The target is the chemotaxis protein CheX from Spirochaetota.

Target sequence: MKAAHINPFLNSTLKLMENMIGRMPMPGQKSLLQNFHSHRWDVSGIIGVTGNAEGIIAIRMTKNMVEKLLAASGVFFSDVDEFNELTNSMIGEIANVIAGNALSDISQYNLNITVPIVIQGKDHTIAWPHNNPVIVIPFSSAFGPFEVCVSLKENLVRSFA

Starting minibinder: MRRRPRPEENPKRFRGLLKLLLFLLETTKRIAKNSSPRFVRNRFYFFTKFMPLLIKKLIKLLE

Predicted structure:
């Protein structure tokens, strides 16, 4: 996957999170995902991509960060069930915004995105595409760490008669 | 783990909810200009899943 295809996700994430947190998060050094089992993250928002490129995009964060995002946005809750519902809705929308804005900036591809899937739980796993690297963009922020993972593979166009 | 809202914080909560709602509506406007089918589902998610919850919270602050 080309570096030019990662930067739209970085930029989309910075813009959204600055708006929600009120301060710009700091991106860290990009890396390849090595550990597919992660107990560090409590929540993942996942978007599938199809078309001239295929793969998935994910955002991962802690429960504590979700609580802070809800609070900063004026969204209160009264119990665990309501918190889980709000988490699903907000994290799904965050994933939607990141993917939607980033893919709009990649105009050379004919792409579709799926409805987001939100997974909660300390030992949850994500089914990453096989034989395709997953690029991890880590972030630090005033509300804690989070990361955006991008795994996109271009579908090569062949022209024969 | 729950925190009950304190009434003196309600104006701040109201402003936060409105700011978030307006930002997401502006995002919807930007995406809609693309007119690509790939993003129609994206905005149905917002209007059917998240926006009703935000509106419910706004209404509750007016009670």
């Amino acid at each position: 996957m080309k570096a030019a295809h990662i930067n739209p996700f970085l930029n989309s994430t910075l813009k959204l999170m600055e708006n929600m947190i009120g301060r710009m998060p700091m991106p860290g050094q990009k890396s390849l995902l090595q550990n597919f089992h992660s107990h560090r993250w409590d929540v993942s928002g996942i978007i599938g991509v199809t078309g001239n490129a295929e793969g998935i995009i994910a955002i991962r964060m802690t429960k504590n960060m979700v609580e802070k995002l809800l609070a900063a946005s004026g969204v209160f809750f009264s119990d665990v069930d309501e918190f889980n519902e709000l988490t699903n809705s907000m994290i799904g929308e965050i994933a939607n915004v990141i993917a939607g804005n980033a893919l709009s900036d990649i105009s050379q591809y004919n792409l579709n995105i799926t409805v987001p899937i939100v997974i909660q739980g300390k030992d949850h796993t994500i089914a990453w595409p096989h034989n395709n690297p997953v690029i991890v963009i880590p972030f630090s922020s005033a509300f804690g760490p989070f990361e955006v993972c991008v795994s996109l593979k271009e579908n090569l166009v062949r022209s024969f008669a | 783990m729950r925190r009950r809202p304190r009434p003196e914080e309600n104006p701040k909560r109201f402003r936060g909810l409105l700011k978030l709602l307006l930002f997401l509506l502006e995002t919807t406007k930007r995406i809609a200009k693309n007119s690509s089918p790939r993003f129609v589902r994206n905005r149905f998610y917002f209007f059917t899943k998240f926006m009703p919850l935000l509106i419910k919270k706004l209404i509750k602050l007016l009670e």

Every structure here is computed, and every effect comes from a model's assessment of the predicted interface, not from measurement.

## Arg2→Ile and Leu17→Glu

True or false: Arg2→Ile with Leu17→Glu improves on the starting binder, our first baseline? False; predicted binding weakens.

Arg2 originally rests on target Ser78, while Leu17 packs against target Gly74 and Val75 and shares a backbone hydrogen bond with Ser73. The candidate cannot be placed reliably, so its contacts are unknown. A charge beside nonpolar Val75 may be costly, but either change could be responsible.

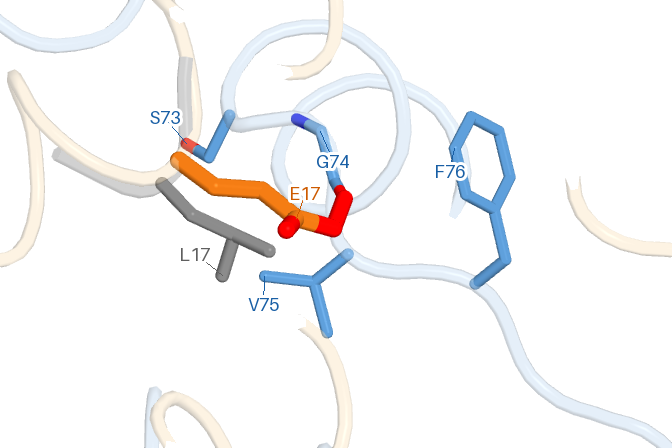
Leu17→Glu beside target Ser73 to Phe76, with the old side chain gray, the new one orange and target residues blue. Dashes in these pictures mark polar contacts in a single prediction; the text follows the consensus of the predictions, so the two can differ.

## Phe39→Tyr and Leu61→Trp

On a budget reserved for improvements, does Phe39→Tyr with Leu61→Trp qualify? It doesn't; modelled binding goes down.

In the baseline, Phe39 sits against target Leu103, Ser104 and Ile113, and Leu61 meets target Phe76. An added hydroxyl or a bulky indole could crowd these spots, though no dependable pose emerges to confirm it.

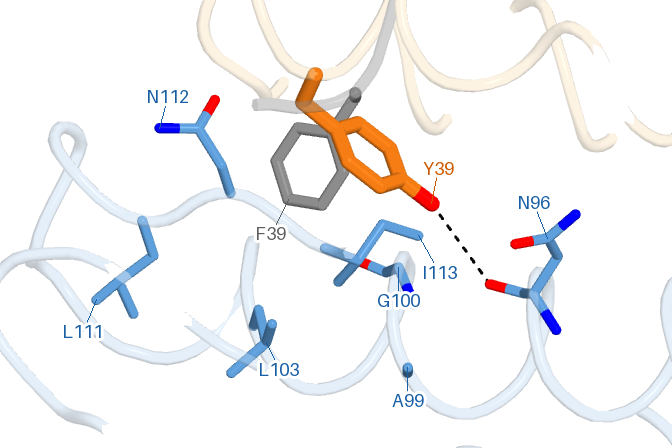
Phe39→Tyr among target residues including Gly100, Leu103 and Ile113.

## Met1→Asn and Leu17→Phe

Would Met1→Asn with Leu17→Phe help or hurt? Hurt, the prediction says.

Met1, in the binder's opening loop, lies on target Val80, a nonpolar contact that asparagine may suit less well. Phenylalanine puts a rigid ring where Leu17 fits against target Gly74 and Val75. With the candidate's placement uncertain, both explanations remain guesses.

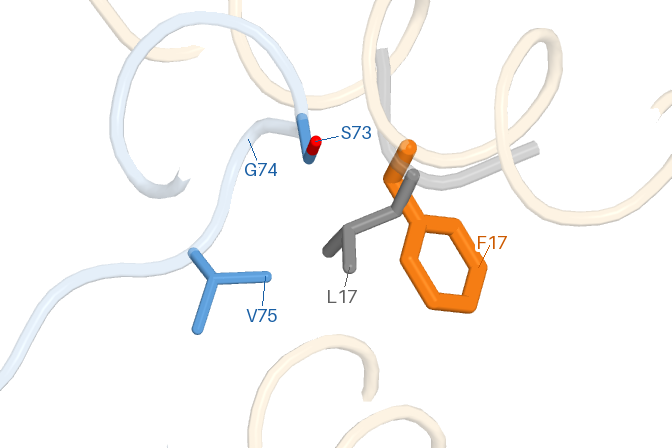
Leu17→Phe beside target Ser73, Gly74 and Val75.

## Leu17→Val and Leu53→His

Is the candidate with Leu17→Val and Leu53→His a stronger binder than the baseline? No, it is predicted to be weaker.

Valine shortens the side chain facing target Gly74 and Val75. Histidine brings a polar ring to the binder's second helix, where Leu53 leans on target Glu85 and Leu86. Either might loosen the packing, but the model settles on no clear arrangement.

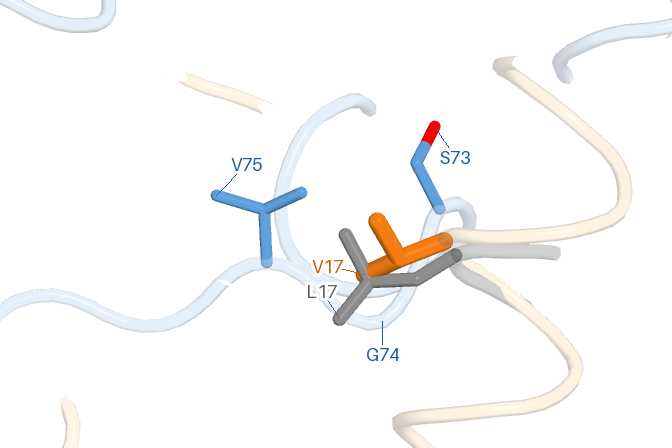
Leu17→Val beside target Ser73, Gly74 and Val75.

## Arg13→Ser and Phe50→Met

Where does Arg13→Ser with Phe50→Met land relative to the baseline? Below it in predicted binding.

Arg13 touches target Gly74, and Phe50 covers target Ser89, Met90 and Glu93. Serine has much less reach, and methionine trades a flat ring for a flexible chain. Lost packing is plausible, although the new contacts cannot be established.

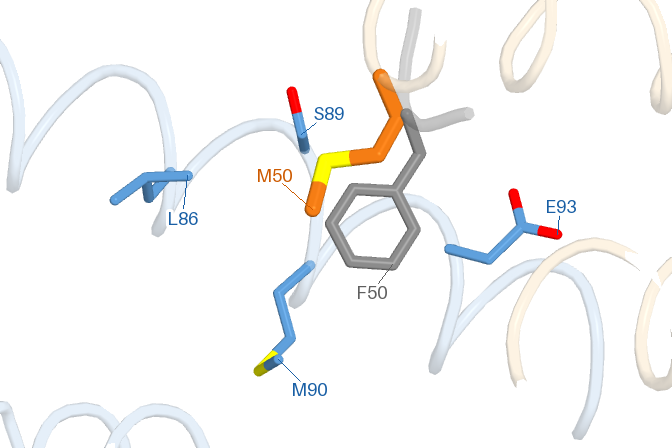
Phe50→Met near target Leu86, Ser89, Met90 and Glu93.

## Arg30→Met and Phe46→Tyr

True or false: Arg30→Met with Phe46→Tyr favors binding? False; the pair is expected to disfavor it.

Arg30 only grazes target Asn101, while Phe46 lies against target Glu93. The changes remove a positive charge and add a hydroxyl that would need a partner if buried. No trustworthy pose results, leaving the cause open.

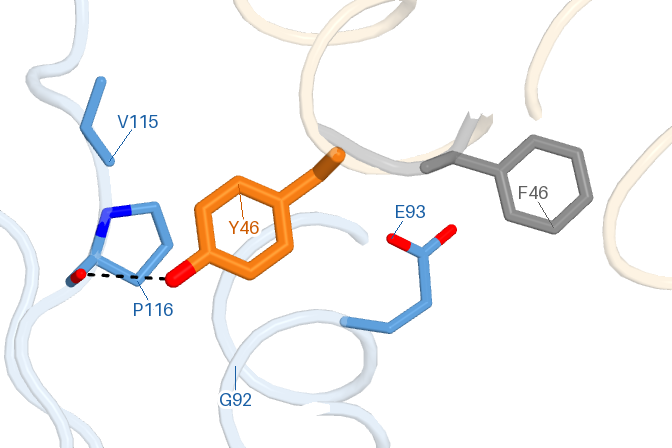
Phe46→Tyr near target Gly92, Glu93, Val115 and Pro116.

## Arg38→Trp and Lys57→Ile

If only improvements are worth making, does Arg38→Trp with Lys57→Ile make the cut? No; computed binding falls.

Arg38 hydrogen-bonds to the backbone of target Tyr109 and contacts Leu111 and Asn112. Lys57 bonds to the backbone of target Phe76 and forms a salt bridge with Glu82. Isoleucine's side chain can do neither of lysine's jobs, which may contribute, though the candidate's position is unresolved.

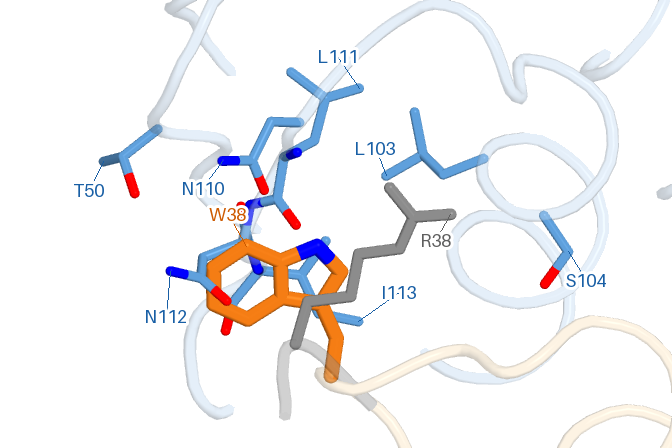
Arg38→Trp, laid onto the earlier design's pose, near target Asn110, Leu111 and Asn112.

## Leu17→Val and Arg43→Ile

Would Leu17→Val with Arg43→Ile help or hurt? Help, by a large predicted margin, and this becomes the baseline.

Val17 keeps leucine's contacts with target Ser73, Gly74 and Val75. Ile43 gives up arginine's salt bridge to target Glu93 and finds no consistent partner. Elsewhere, binder Thr28 gains a hydrogen bond to that glutamate and binder Ile31 meets target Asn101, while Arg38 leaves target Leu111 and Asn42 loses its bond to the backbone of target Asn96.

Removing the long arginine may let the first helix settle closer, but neither change is tested alone.

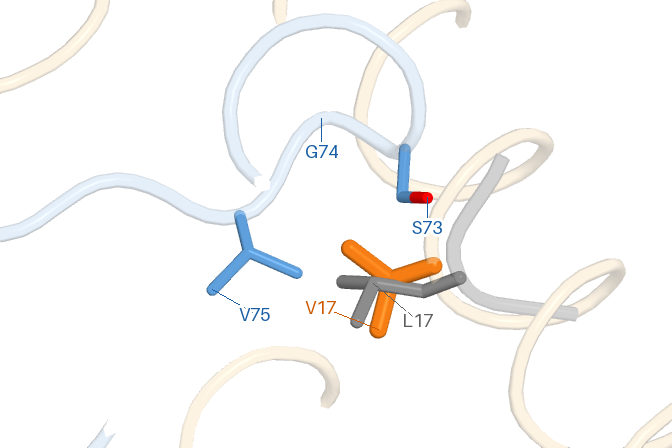
Leu17→Val against target Ser73, Gly74 and Val75.

## Val17→Ile

Does Val17→Ile make a stronger binder than this new baseline? Yes, in the model, and the change is kept.

Ile17 holds the same backbone bond to target Ser73 and the same packing on Gly74 and Val75. Its extra carbon may fill that space better. The second helix also adjusts: Phe46 gains target Asn88 and Ser89, Asn42 trades target Ile113 for Val115, and Tyr45 loses contacts with target Asn88 and Gly92.

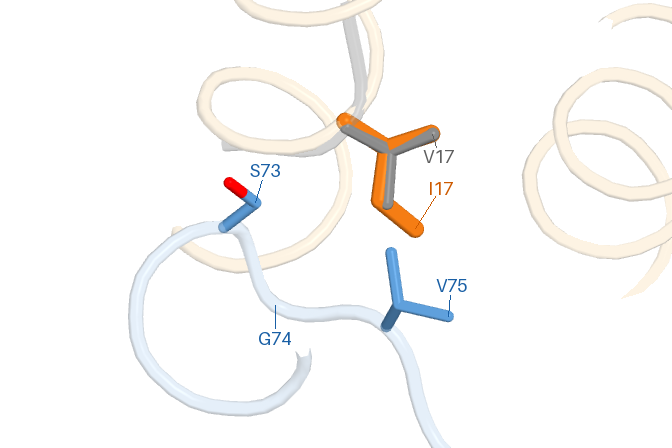
Val17→Ile beside target Ser73, Gly74 and Val75.

## Arg15→Lys and Phe46→Trp

Where does Arg15→Lys with Phe46→Trp land? Above the baseline in predicted binding, so both changes carry forward.

Binder position 15 has no lasting target contact before or after. Phe46 touches target Asn88, Ser89, Gly92, Glu93, Val115, Pro116 and Val118. Tryptophan retains all but Val115 and adds a hydrogen bond to the Pro116 backbone. Its ring NH, a donor that phenylalanine lacks, offers a plausible explanation, though Lys15 may contribute.

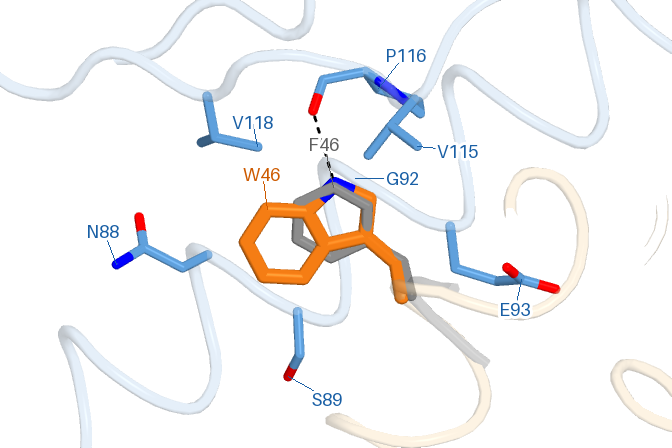
Phe46→Trp among target residues including Asn88, Glu93, Pro116 and Val118.

## Lys60→Glu

True or false: Lys60→Glu favors binding? False; the modelled interaction is weaker.

Lys60 lies against target Phe76, which glutamate hardly reaches. Lysine's long, positively charged side chain probably suits the aromatic ring better than a shorter acid does. New contacts elsewhere, including binder Phe39 with target Ile113, apparently fail to compensate.

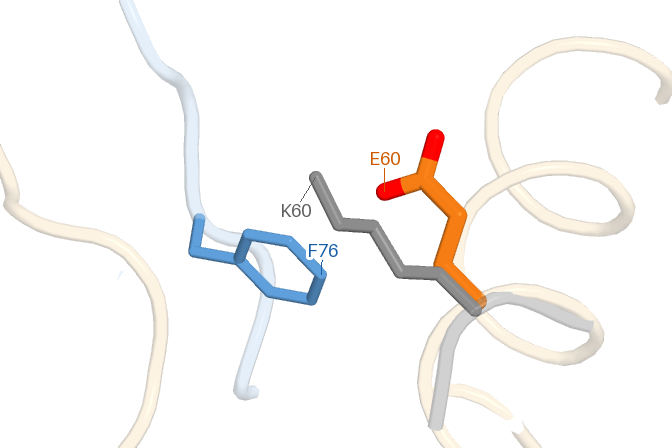
Lys60→Glu beside target Phe76.

## Phe47→Met and Lys49→Phe

Does Phe47→Met with Lys49→Phe earn a place in an improvements-only budget? It doesn't; predicted binding drops sharply.

Phe47 packs against target Glu93 and hydrogen-bonds to it through its own backbone, whereas methionine merely brushes it. Position 49 skims target Ser89 with either side chain. Binder Thr28 also loses its bond to target Glu93, so a looser hold on that glutamate may matter, whichever change causes it.

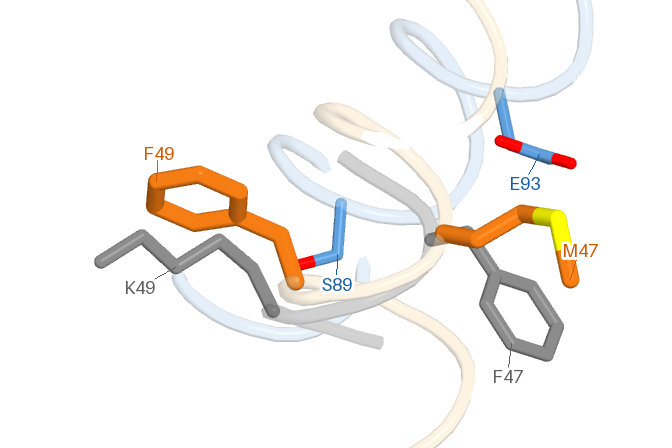
Phe47→Met and Lys49→Phe near target Ser89 and Glu93.

## Asn34→Lys

Would Asn34→Lys help or hurt? Neither, really; computed binding is about the same, and the baseline keeps Asn34.

Both side chains make only glancing contact with target Ser104. This spot on the first helix seems peripheral enough to tolerate extra length and charge without benefiting.

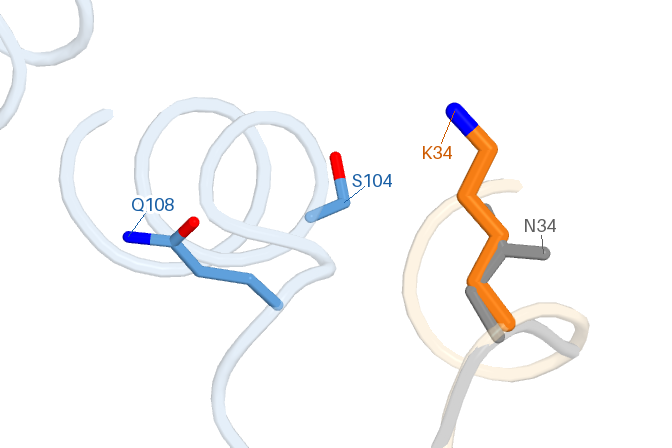
Asn34→Lys near target Ser104 and Gln108.

## Phe23→Gly and Phe47→Pro

Is the candidate with Phe23→Gly and Phe47→Pro a stronger binder? No, it is predicted to be far weaker.

Glycine deletes the ring resting on target Leu16 and Asn19. Proline replaces the ring beside target Glu93 and has no backbone NH to donate. Both residues also tend to destabilize helices, which might explain why the model finds no reliable placement.

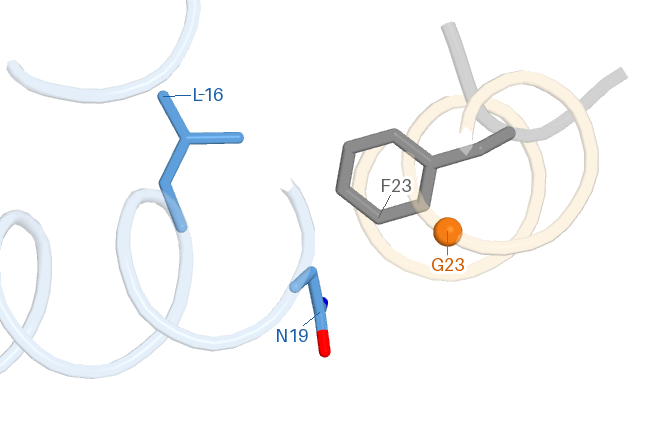
Phe23→Gly beside target Leu16 and Asn19.

## Arg13→Lys and Phe39→Ile

Where does Arg13→Lys with Phe39→Ile stand against the baseline? Far below it in modelled binding.

Local contacts don't explain this: position 13 still meets target Gly74, and position 39 still meets target Asn112. Farther away, binder Thr28 and Phe47 lose their hydrogen bonds to target Glu93, and Trp46 loses its bond to target Pro116. Binder Asn42 gains one to target Ile113, suggesting that the interface shifts.

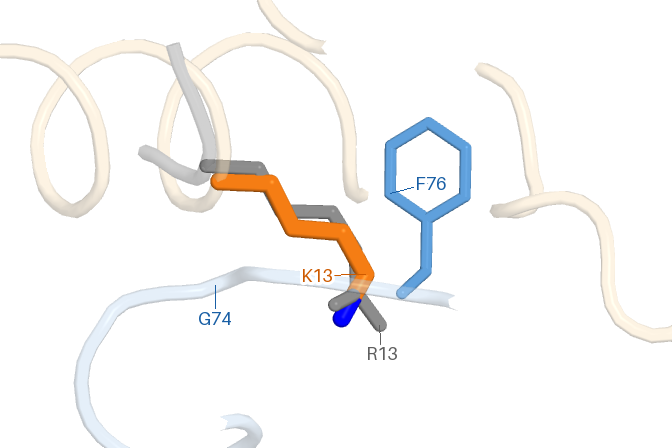
Arg13→Lys near target Gly74 and Phe76.

## Leu53→Glu and Lys60→Ile

True or false: Leu53→Glu with Lys60→Ile favors binding? False; the predicted loss is large.

Leu53 contacts target Glu85 and Leu86, but glutamate keeps only Leu86. Ile60 rests on target Phe76 as lysine does. Together the changes make the binder more negative near target Glu82 and Glu85, so repulsion is a reasonable suspect, though their shares cannot be separated.

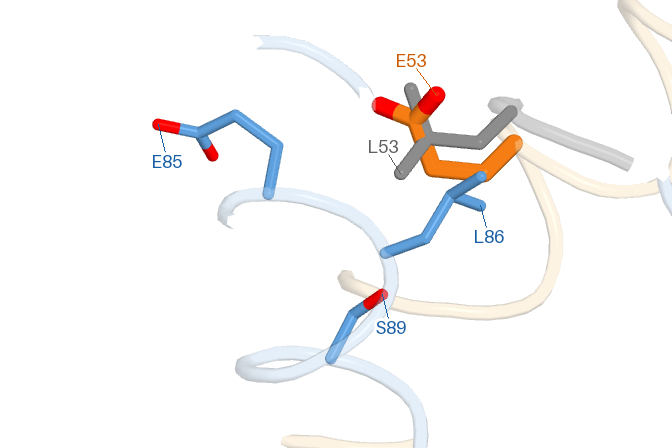
Leu53→Glu near target Glu85, Leu86 and Ser89.

## Phe23→Asp

With funds only for better binders, does Phe23→Asp qualify? No; expected binding falls steeply.

Phe23 covers target Leu16 and Asn19, while the aspartate candidate has no convincing pose. A short, charged side chain is probably a poor substitute for a broad nonpolar ring against leucine, and it may also weaken the first helix.

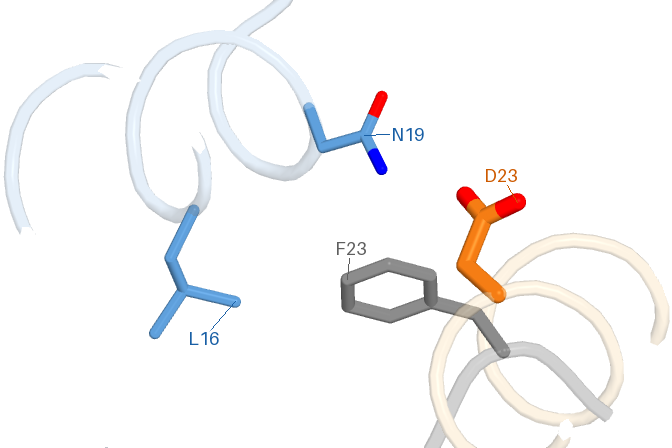
Phe23→Asp beside target Leu16 and Asn19.

## Phe39→Ile

Would Phe39→Ile alone help or hurt? Hurt, according to the model.

The side chain's contact moves from target Asn112 to Ile113. The hydrogen bonds from Thr28 to target Glu93 and from Trp46 to target Pro116 disappear again, suggesting that Phe39 helps position the binder. The decline is smaller than with Arg13→Lys included, so that conservative change appears to add a cost in the pair.

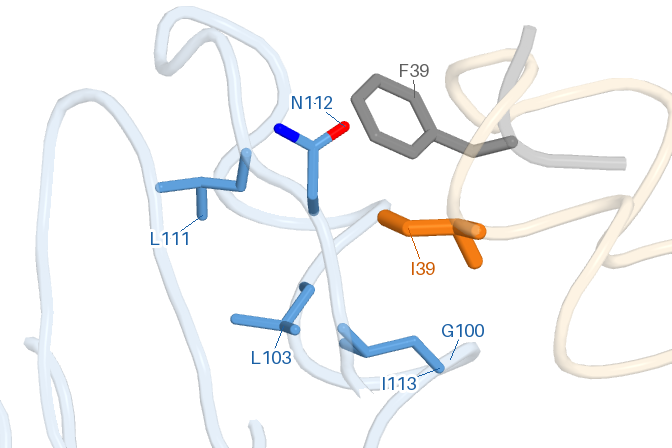
Phe39→Ile, with the old binder laid onto the new pose, near target Leu103, Asn112 and Ile113.

## What the predictions favor

The best design carries Arg15→Lys, Leu17→Ile, Arg43→Ile and Phe46→Trp. Its interface is confidently modelled, and its predicted binding is far better than the starting design's.

Final sequence: MRRRPRPEENPKRFKGILKLLLFLLETTKRIAKNSSPRFVRNIFYWFTKFMPLLIKKLIKLLE

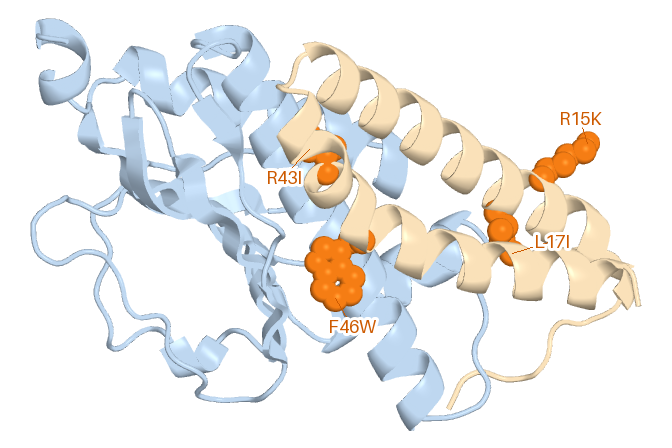
The final complex, with the target pale blue, the binder pale orange and side chains that differ from the start as orange spheres.

On the binder's first helix, the predictions favor isoleucine over valine at 17, against target Gly74 and Val75, and a large nonpolar side chain, Phe23, over target Leu16. Arg13 appears worth keeping. On the second helix, they favor Phe39 near target Asn112 and designs with Ile43 and Trp46, although each of those two arrives alongside another change. The hydrogen bonds from Thr28 and the Phe47 backbone to target Glu93, and from Trp46 to target Pro116, look worth protecting.

Farther along, the favored design sets nonpolar Phe50 and Leu53 against target Leu86. Binder Lys57, Lys60 and Leu61 gather around target Phe76, with Lys57 also pairing with target Glu82.

The predictions discourage acids at binder positions 23 and 60 and, on the evidence of paired changes, acids at 17 and 53 and helix breakers at 23 and 47. Even mild substitutions deserve caution, since a side chain can keep its own contact while hydrogen bonds vanish elsewhere.